Scientist: The target is a HalOD1 output domain-containing protein from Haloarculaceae: MASESSRTPGGASGLDRADPGDVIEDVAQVEDGRTLYIAHHDVEEDGLTVTLSLALAAAADSSPTEFLPRFQEYVDPDALDRMFRPQPNGDLRKGGPFQLSIEEYDVEIFNTGRIEIRE

The starting minibinder is: MSKKYSKKQRKLIEAYEKRIEREYKEKYGKPIKAEILAKYPSYRKILKKYDPELGKYVEEYLKLVA

The predicted pose of the binder on its target:
Amino acid sequence: MASESSRTPGGASGLDRADPGDVIEDVAQVEDGRTLYIAHHDVEEDGLTVTLSLALAAAADSSPTEFLPRFQEYVDPDALDRMFRPQPNGDLRKGGPFQLSIEEYDVEIFNTGRIEIRE
Amino acid sequence: MSKKYSKKQRKLIEAYEKRIEREYKEKYGKPIKAEILAKYPSYRKILKKYDPELGKYVEEYLKLVA
Repeated sequence: MASESSRTPGGASGLDRADPGDVIEDVAQVEDGRTLYIAHHDVEEDGLTVTLSLALAAAADSSPTEFLPRFQEYVDPDALDRMFRPQPNGDLRKGGPFQLSIEEYDVEIFNTGRIEIRE
Repeated sequence: MSKKYSKKQRKLIEAYEKRIEREYKEKYGKPIKAEILAKYPSYRKILKKYDPELGKYVEEYLKLVA
């Protein structure tokens, strides 16, 4: 059984969706056989931790609530959220991408809000 | 703990902690402290959306310990 799915987000934040997997914009197989998940964090709506947690839970095929103990063992949620807040003038923060590993997932987070998760 | 609670307050706090931790373990199969679920605004937002009943207990617990 092999399935690929492409998900199109509804244009709202992840918290506005009934299905947490809707934060996943795309899923692809990369050259090394790993799966790439692409999500987008709206820097104006939710903390990055919310969007990243939803995306990781979807990649892990678990509920967002179930994933919470796993997430905080690798990264401080409050520190992560502060890292990507817009500047006082509303501009995006410079730099990137930010890279971290959570369990078997390699995560890259771009200042545009794009999140790439490789399993 | 730096904050002191009356005996009645401590019993209520403990009741909420036990309820939250039991329900979480039963539903998700993993332990977590009520304190952790209440500590992070992002966790409380996720609970409010995806497990609103548990999220409500966590919000009430936060009011008791704040």

Colleague: All structures and binding outcomes here are computed predictions, not measurements.

Scientist: The first candidate changes binder Leu47 to Met and Lys49 to Phe. Leu47 rests on target Thr65, while Lys49 lies against target Leu15 and hydrogen bonds to the backbone there and at Arg17.

Colleague: Computed binding goes down sharply, and no reliable pose emerges. Phenylalanine's side chain cannot form hydrogen bonds, and methionine is more flexible than leucine, so either could be responsible. The starting design remains the baseline.

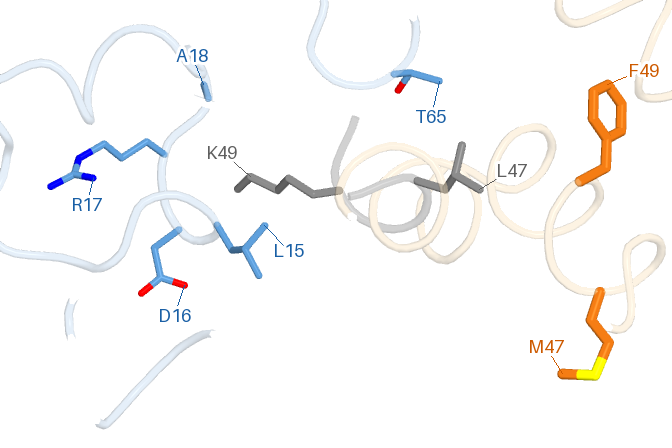
Binder Lys49 to Phe and Leu47 to Met near target Leu15, Arg17 and Thr65, with old side chains gray, new ones orange and target residues blue. Only one of the repeated predictions is pictured each time, with dashes for its possible hydrogen bonds; some don't hold up in repeat predictions, and the text doesn't count them.

Scientist: What about Ile32 to Phe with Asp51 to His? These binder loop residues sit against target Pro69 and graze Thr65, respectively.

Colleague: Again computed binding falls a long way, with the binder's placement uncertain. Both mutations introduce rings that may not fit, but there are no dependable contacts to check.

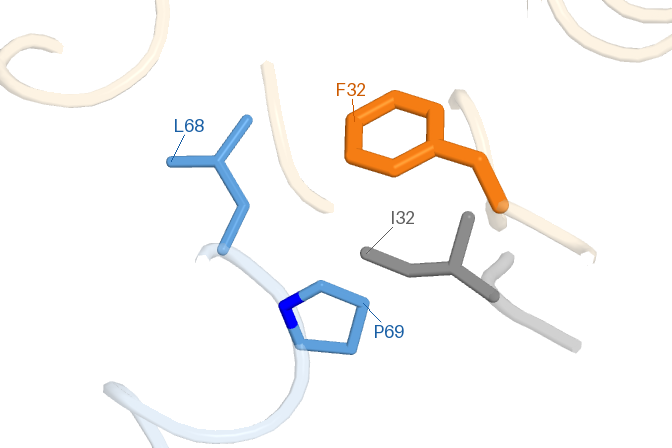
Ile32 to Phe beside target Leu68 and Pro69.

Scientist: Suppose Asp51, just grazing target Thr65, goes to Glu, along with Ala66 to Gln, which has no lasting target contact.

Colleague: Computed binding goes up, making this the baseline. Glu51 packs against Thr65, and binder Tyr28 gains a hydrogen bond to target Ser63. Gln66 stays off the interface, so glutamate's extra carbon, extending its reach at the same charge, is the likelier cause.

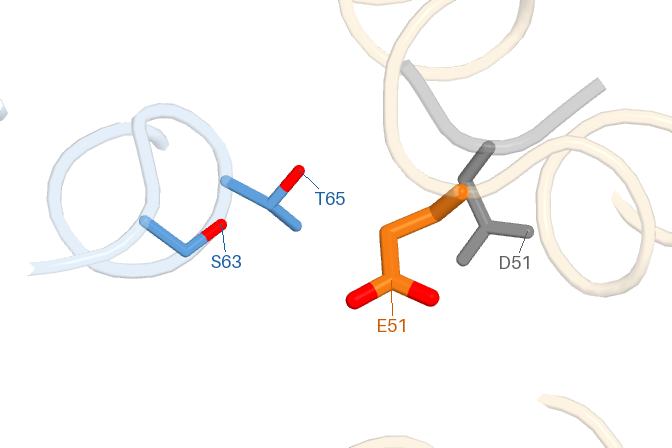
Asp51 to Glu near target Ser63 and Thr65.

Scientist: Next come Tyr40 to Leu and Leu47 to Glu. The loop tyrosine covers target Gln72, Pro77 and Asp78, and the leucine meets Thr65.

Colleague: There is a large drop in computed binding and no convincing pose. Losing a broad ring could hurt, as could putting charge into a packing position on an acidic target.

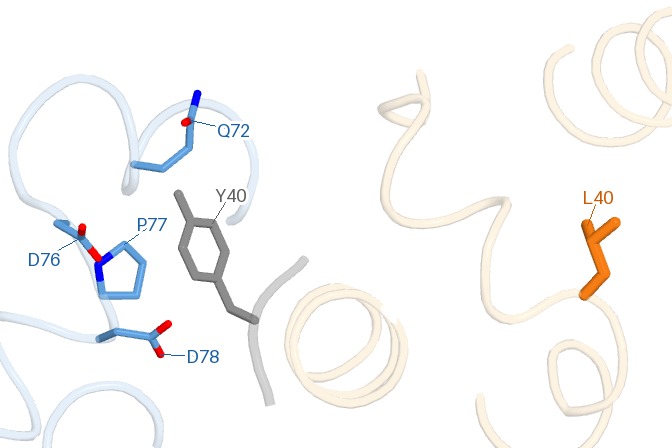
Tyr40 to Leu near target Gln72, Pro77 and Asp78.

Scientist: And Tyr40 to Asn, at that same patch, with Arg44 to Tyr? Arg44, in the binder's third helix, makes no regular target contact.

Colleague: Computed binding goes far down, and the complex is poorly defined. Asparagine probably cannot cover what the ring does, though Tyr44 may contribute.

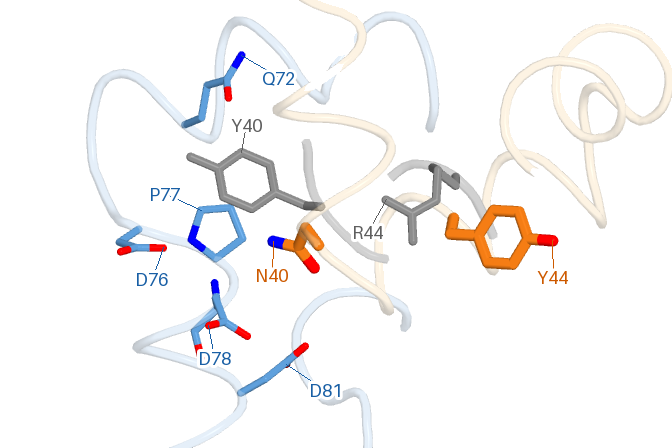
Tyr40 to Asn and Arg44 to Tyr near target Gln72, Pro77, Asp78 and Asp81.

Scientist: How about Lys45 to Asn and Glu51 to Asp? They lean on target Leu15 and Thr65, respectively.

Colleague: Computed binding goes down. Asn45 only brushes target Val50, and Asp51 hardly reaches Thr65. Binder Tyr50 gains a backbone partner in target Ala18, but the Tyr28 hydrogen bond goes, as do binder Lys30's salt bridge to target Glu66 and Lys49's bond to Arg17. Both replacements may be too short.

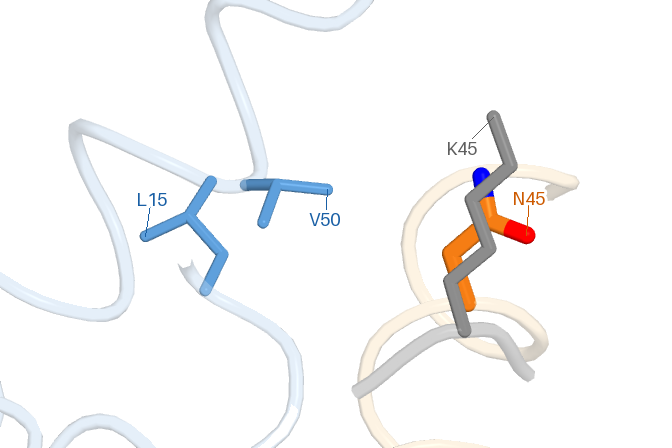
Lys45 to Asn near target Leu15 and Val50.

Scientist: Take Leu37 to Asn with Leu47 to Met. Leu37, in the second helix, skims target Leu68, and Leu47 sits on Thr65.

Colleague: The pair sends computed binding steeply down, leaving no trustworthy pose. Met47 recurs, which casts suspicion on it, but polar Asn37 could also disturb the hydrophobic packing.

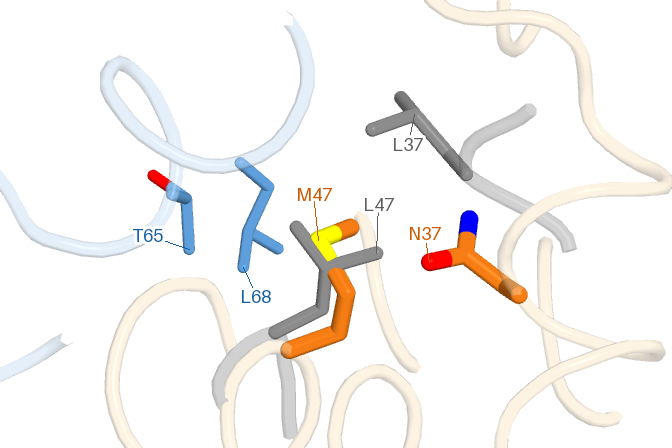
Leu47 to Met and Leu37 to Asn near target Thr65 and Leu68.

Scientist: What of Ile46 to Leu, plus Glu51 to Asp beside target Thr65? Ile46 nestles among target Val50, Pro64 and Leu68.

Colleague: Down goes computed binding. Leu46 keeps target Val50 and reaches Ser53 but leaves Pro64 and Leu68, so branching may matter. Asp51 also retreats from Thr65, and Tyr28 trades its Ser63 hydrogen bond for one to Thr65, so leucine cannot be blamed alone.

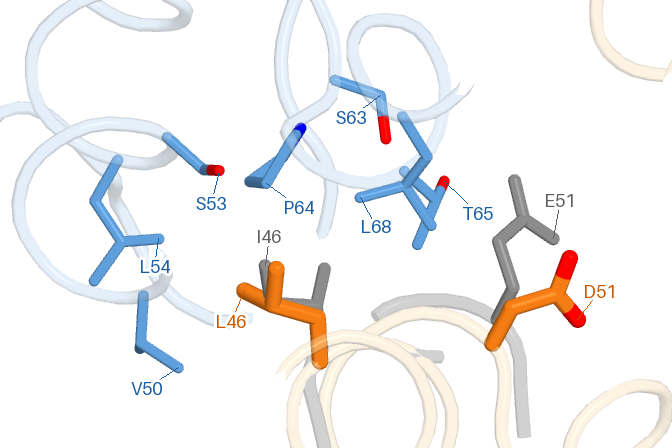
Ile46 to Leu and Glu51 to Asp near target Val50, Ser53, Pro64, Thr65 and Leu68.

Scientist: Now Arg22 to Lys, off the interface, and Tyr43 to Phe. Tyr43 packs against target Leu68 and Pro77 and hydrogen bonds to the backbone of Leu68 and Gln72.

Colleague: Computed binding goes up, and both mutations join the baseline. Phe43 gives up those hydrogen bonds but adds packing against target Phe71 and Gln72, while Lys22 remains clear of the target. This largely hydrophobic site seems to suit a ring without a hydroxyl, which is costly to strip of water.

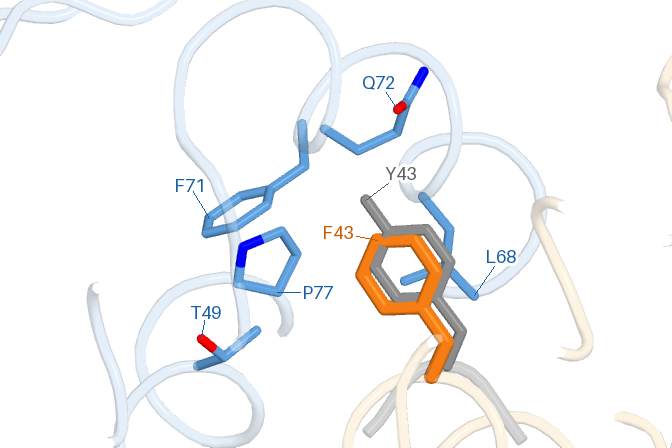
Tyr43 to Phe among target Leu68, Phe71, Gln72 and Pro77.

Scientist: Then Pro41 to Glu and Tyr50 to Val? Pro41 lightly touches target Asp78, while Tyr50 spreads across target Ala18, Pro20, Leu54 and Pro64.

Colleague: They raise computed binding, giving a new baseline. Glu41 makes a backbone hydrogen bond to Asp78, plausibly through the amide hydrogen proline lacks. Binder Val50 retains only Pro64. Elsewhere, binder Tyr24 and Lys30 settle against target Glu66, and Leu37 against Leu68, while some other packing is lost. The binder may seat better, but the credit cannot be divided.

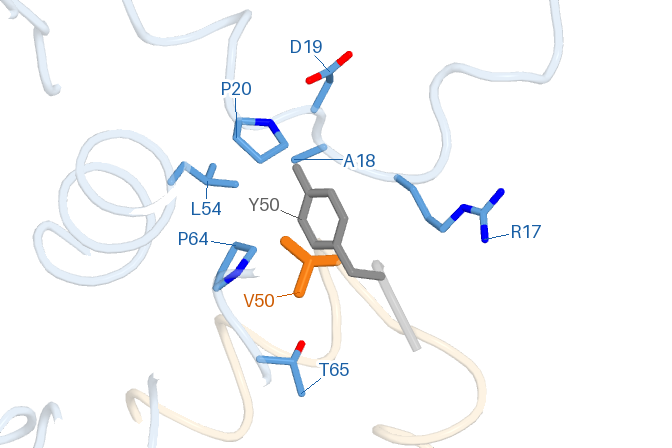
Tyr50 to Val near target Ala18, Pro20, Leu54 and Pro64.

Scientist: Consider Lys39 to Asn with Glu51 to Asp. Lys39 skims target Gln72 and Asp78, and Glu51 rests on Thr65.

Colleague: Computed binding goes down heavily. Asn39 only grazes Asp78, Asp51 pulls back from Thr65, and both Tyr28's bond to Ser63 and Leu37's packing disappear. The Asp51 pattern repeats, and removing a positive charge near Asp78 may add to it.

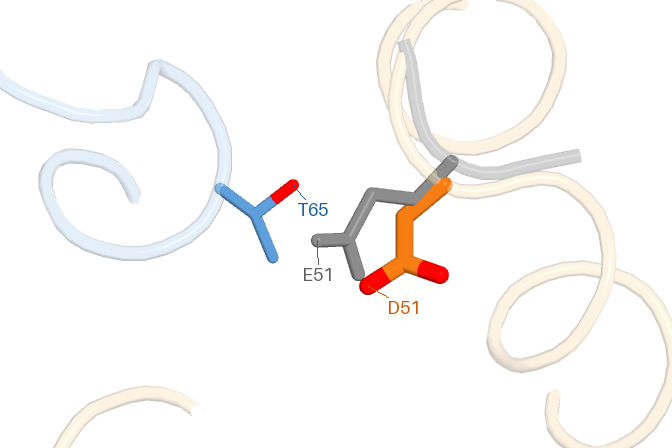
Glu51 to Asp beside target Thr65.

Scientist: What happens with Ala15 to Leu, away from the target, and Lys30 to Arg? Lys30 forms a salt bridge with target Glu66 but also lies near the positive Arg70.

Colleague: Computed binding holds about level, so the baseline stays. Arg30 keeps both the attraction and the possible repulsion, and binder Leu15 makes no steady contact. Either positive side chain appears to serve.

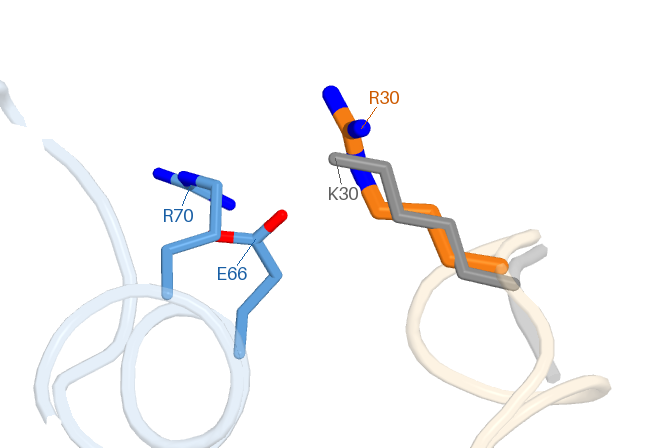
Lys30 to Arg near target Glu66 and Arg70.

Scientist: Next are Ile32 to Leu, on target Pro69, and Leu47 to Gln. Leu47 now contacts both Thr65 and Leu68 of the target.

Colleague: The result is much lower computed binding. The pose shifts, and although Leu32 still meets Pro69, Gln47 scarcely touches Thr65 and leaves Leu68. Binder Tyr24 and Tyr28 lose their hydrogen bonds to Glu66 and Ser63. Every replacement at 47 so far accompanies a large fall, suggesting that leucine's shape and hydrophobicity both matter, though none is tested alone.

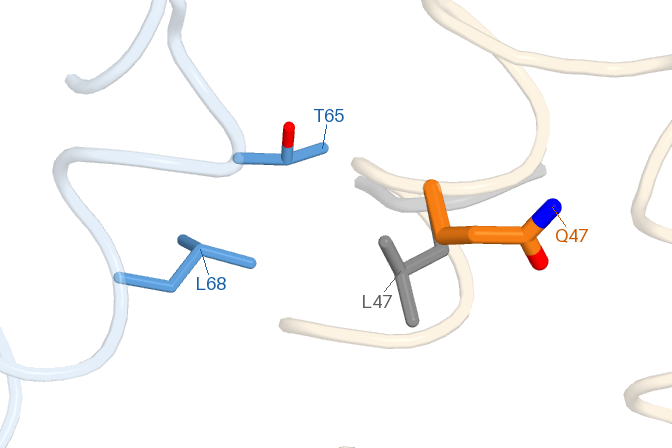
Leu47 to Gln near target Thr65 and Leu68.

Scientist: And Lys30 to Arg, between target Glu66 and Arg70, paired with Met1 to Ser at the binder's noncontacting tip?

Colleague: Computed binding is essentially unchanged, and neither is kept. Ser1 stays away, and Arg30 packs against Glu66 without the salt bridge, hinting that the bridge is dispensable.

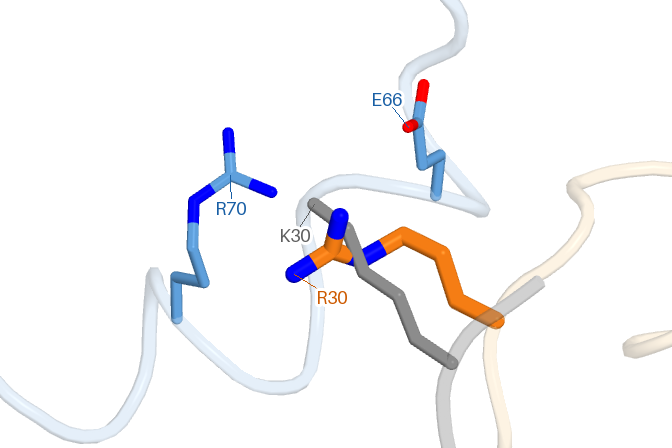
Lys30 to Arg alongside target Glu66 and Arg70.

Scientist: Suppose Lys30 to Arg, at that same site, comes with binder Val50 to Glu. The valine sits on target Pro64.

Colleague: Computed binding goes down a great deal. Glu50 still meets Pro64 and Arg30 bridges to Glu66, but binder Leu37 and Ser42 come off target Leu68 and Pro77. Since Arg30 makes little difference in its other pairings, glutamate is the probable cause, bringing charge to a nonpolar patch.

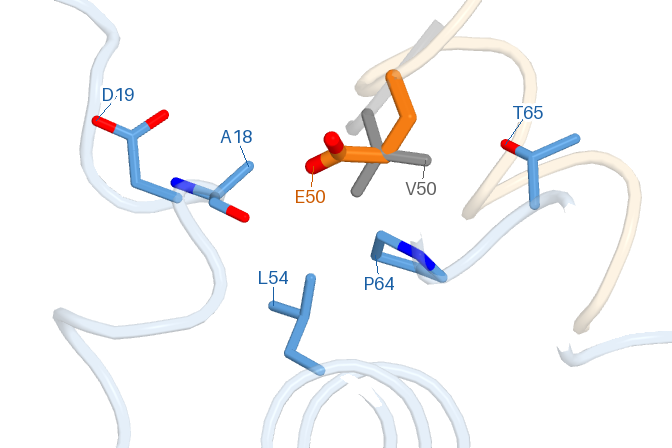
Binder Val50 to Glu near target Asp19, Leu54 and Pro64.

Scientist: What about Tyr40 to Ala and Lys45 to Glu? Tyr40 now hydrogen bonds to target Gln72 besides covering it, Pro77 and Asp78. Lys45 lies near the similarly charged target Arg85.

Colleague: The fall in computed binding is large. Ala40 makes only glancing contact with Pro77 and Asp78, and Glu45 with target Val50. Binder Tyr24, Ile46 and Leu47 lose some packing too. Any relief from repulsion seems outweighed by the missing ring, or by added negative charge facing an acidic target.

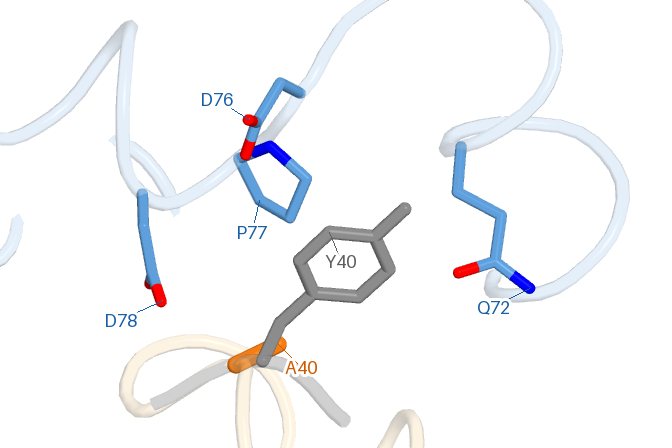
Tyr40 to Ala near target Gln72, Pro77 and Asp78.

Scientist: How do Tyr24 to Asp and Phe43 to Tyr fare? Tyr24, in the first helix, covers target Thr65, Glu66 and Pro69 and bonds to Glu66's backbone. Phe43 sits among target Leu68, Phe71, Gln72 and Pro77.

Colleague: Computed binding drops sharply, with no dependable pose. Earlier designs dock with Tyr43, so Asp24 is the stronger suspect, replacing a ring with a short acid next to Glu66.

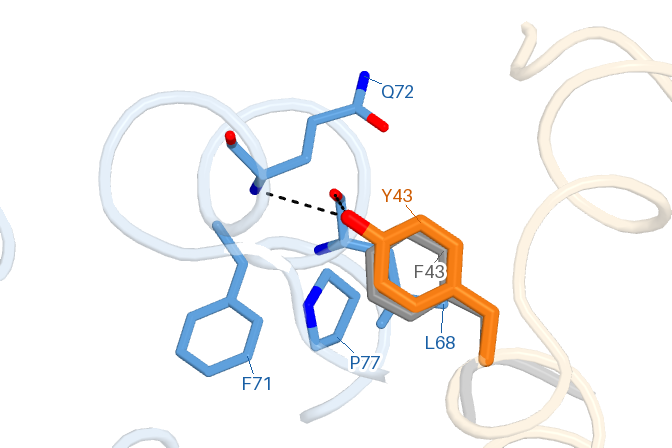
Phe43 to Tyr among target Leu68, Phe71, Gln72 and Pro77.

Scientist: Take Tyr40 to Trp, over target Gln72, Pro77 and Asp78, with Glu51 to Tyr, against Thr65.

Colleague: Computed binding goes far down, and the binder's position is unresolved. Either larger side chain could crowd its site, so aromatic character at 40 may not suffice.

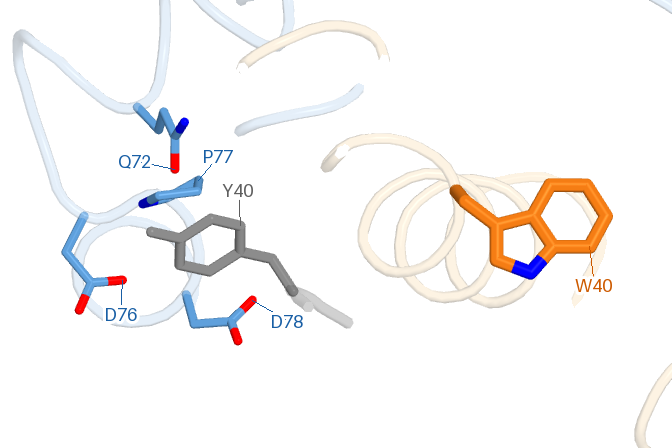
Tyr40 to Trp near target Gln72, Pro77 and Asp78.

Scientist: And Tyr24 to Phe with Glu51 to Asp? Both touch target Thr65, and Tyr24 also has Pro69 and its hydrogen bond to Glu66.

Colleague: A steep decline in computed binding follows. Phe24 keeps Thr65 and Pro69 but loses Glu66, suggesting this hydroxyl is useful. Asp51 confounds that reading, again withdrawing from Thr65 as Tyr28's Ser63 bond vanishes. Binder Lys45 gains a salt bridge to target Asp46, but Leu37 and Leu47 lose packing.

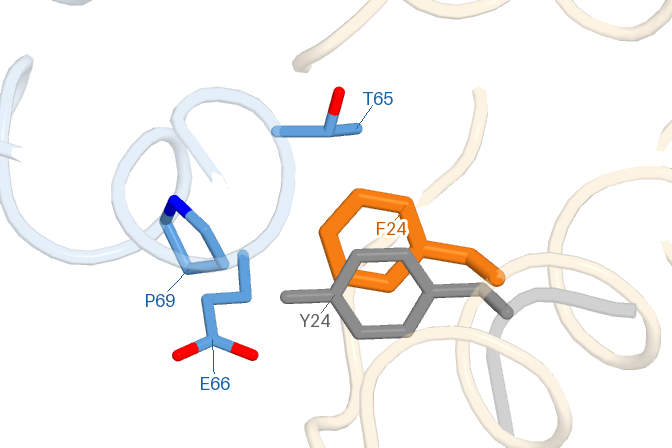
Tyr24 to Phe near target Thr65, Glu66 and Pro69.

Scientist: Which design is best overall, and what does this target want?

Colleague: The best carries Arg22 to Lys, Pro41 to Glu, Tyr43 to Phe, Tyr50 to Val, Asp51 to Glu and Ala66 to Gln. Its computed binding is far above the start's, with a confidently predicted interface: MSKKYSKKQRKLIEAYEKRIEKEYKEKYGKPIKAEILAKYESFRKILKKVEPELGKYVEEYLKLVQ

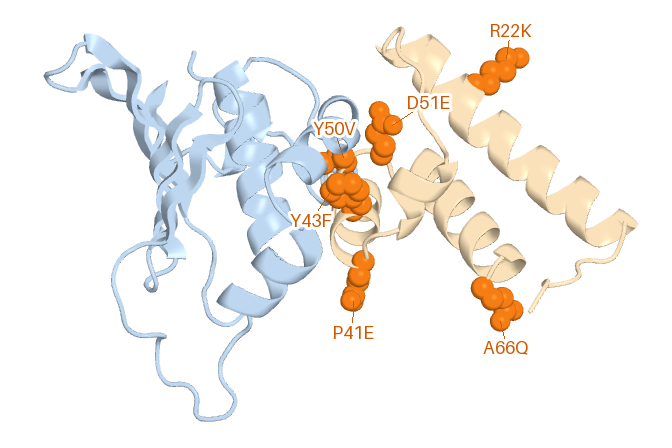
The final complex, with the target pale blue, the binder pale orange and side chains that differ from the start as orange spheres.

Colleague: The predictions favor a hydrophobic center on the binder's third helix: Phe43 against target Leu68, Phe71 and Pro77, Ile46 against target Val50 and Leu68, Leu47 against Thr65 and Leu68, and a small nonpolar residue at 50 on Pro64.

Around it, they favor tyrosines that both pack and hydrogen bond, with binder Tyr24 at target Glu66, Tyr28 at Ser63 and Tyr40 at Gln72. Binder Glu41 and Ser42 offer backbone hydrogen bonds to target Asp78, Glu51 has the length to reach Thr65, and position 30 accepts lysine or arginine beside Glu66.

They argue against charge at binder positions 47 and 50, aspartate at 51, and replacing Leu47, Tyr24 or Tyr40, even with similar residues. Because the mutations come in pairs, these preferences remain inferences, firmest where a pattern repeats.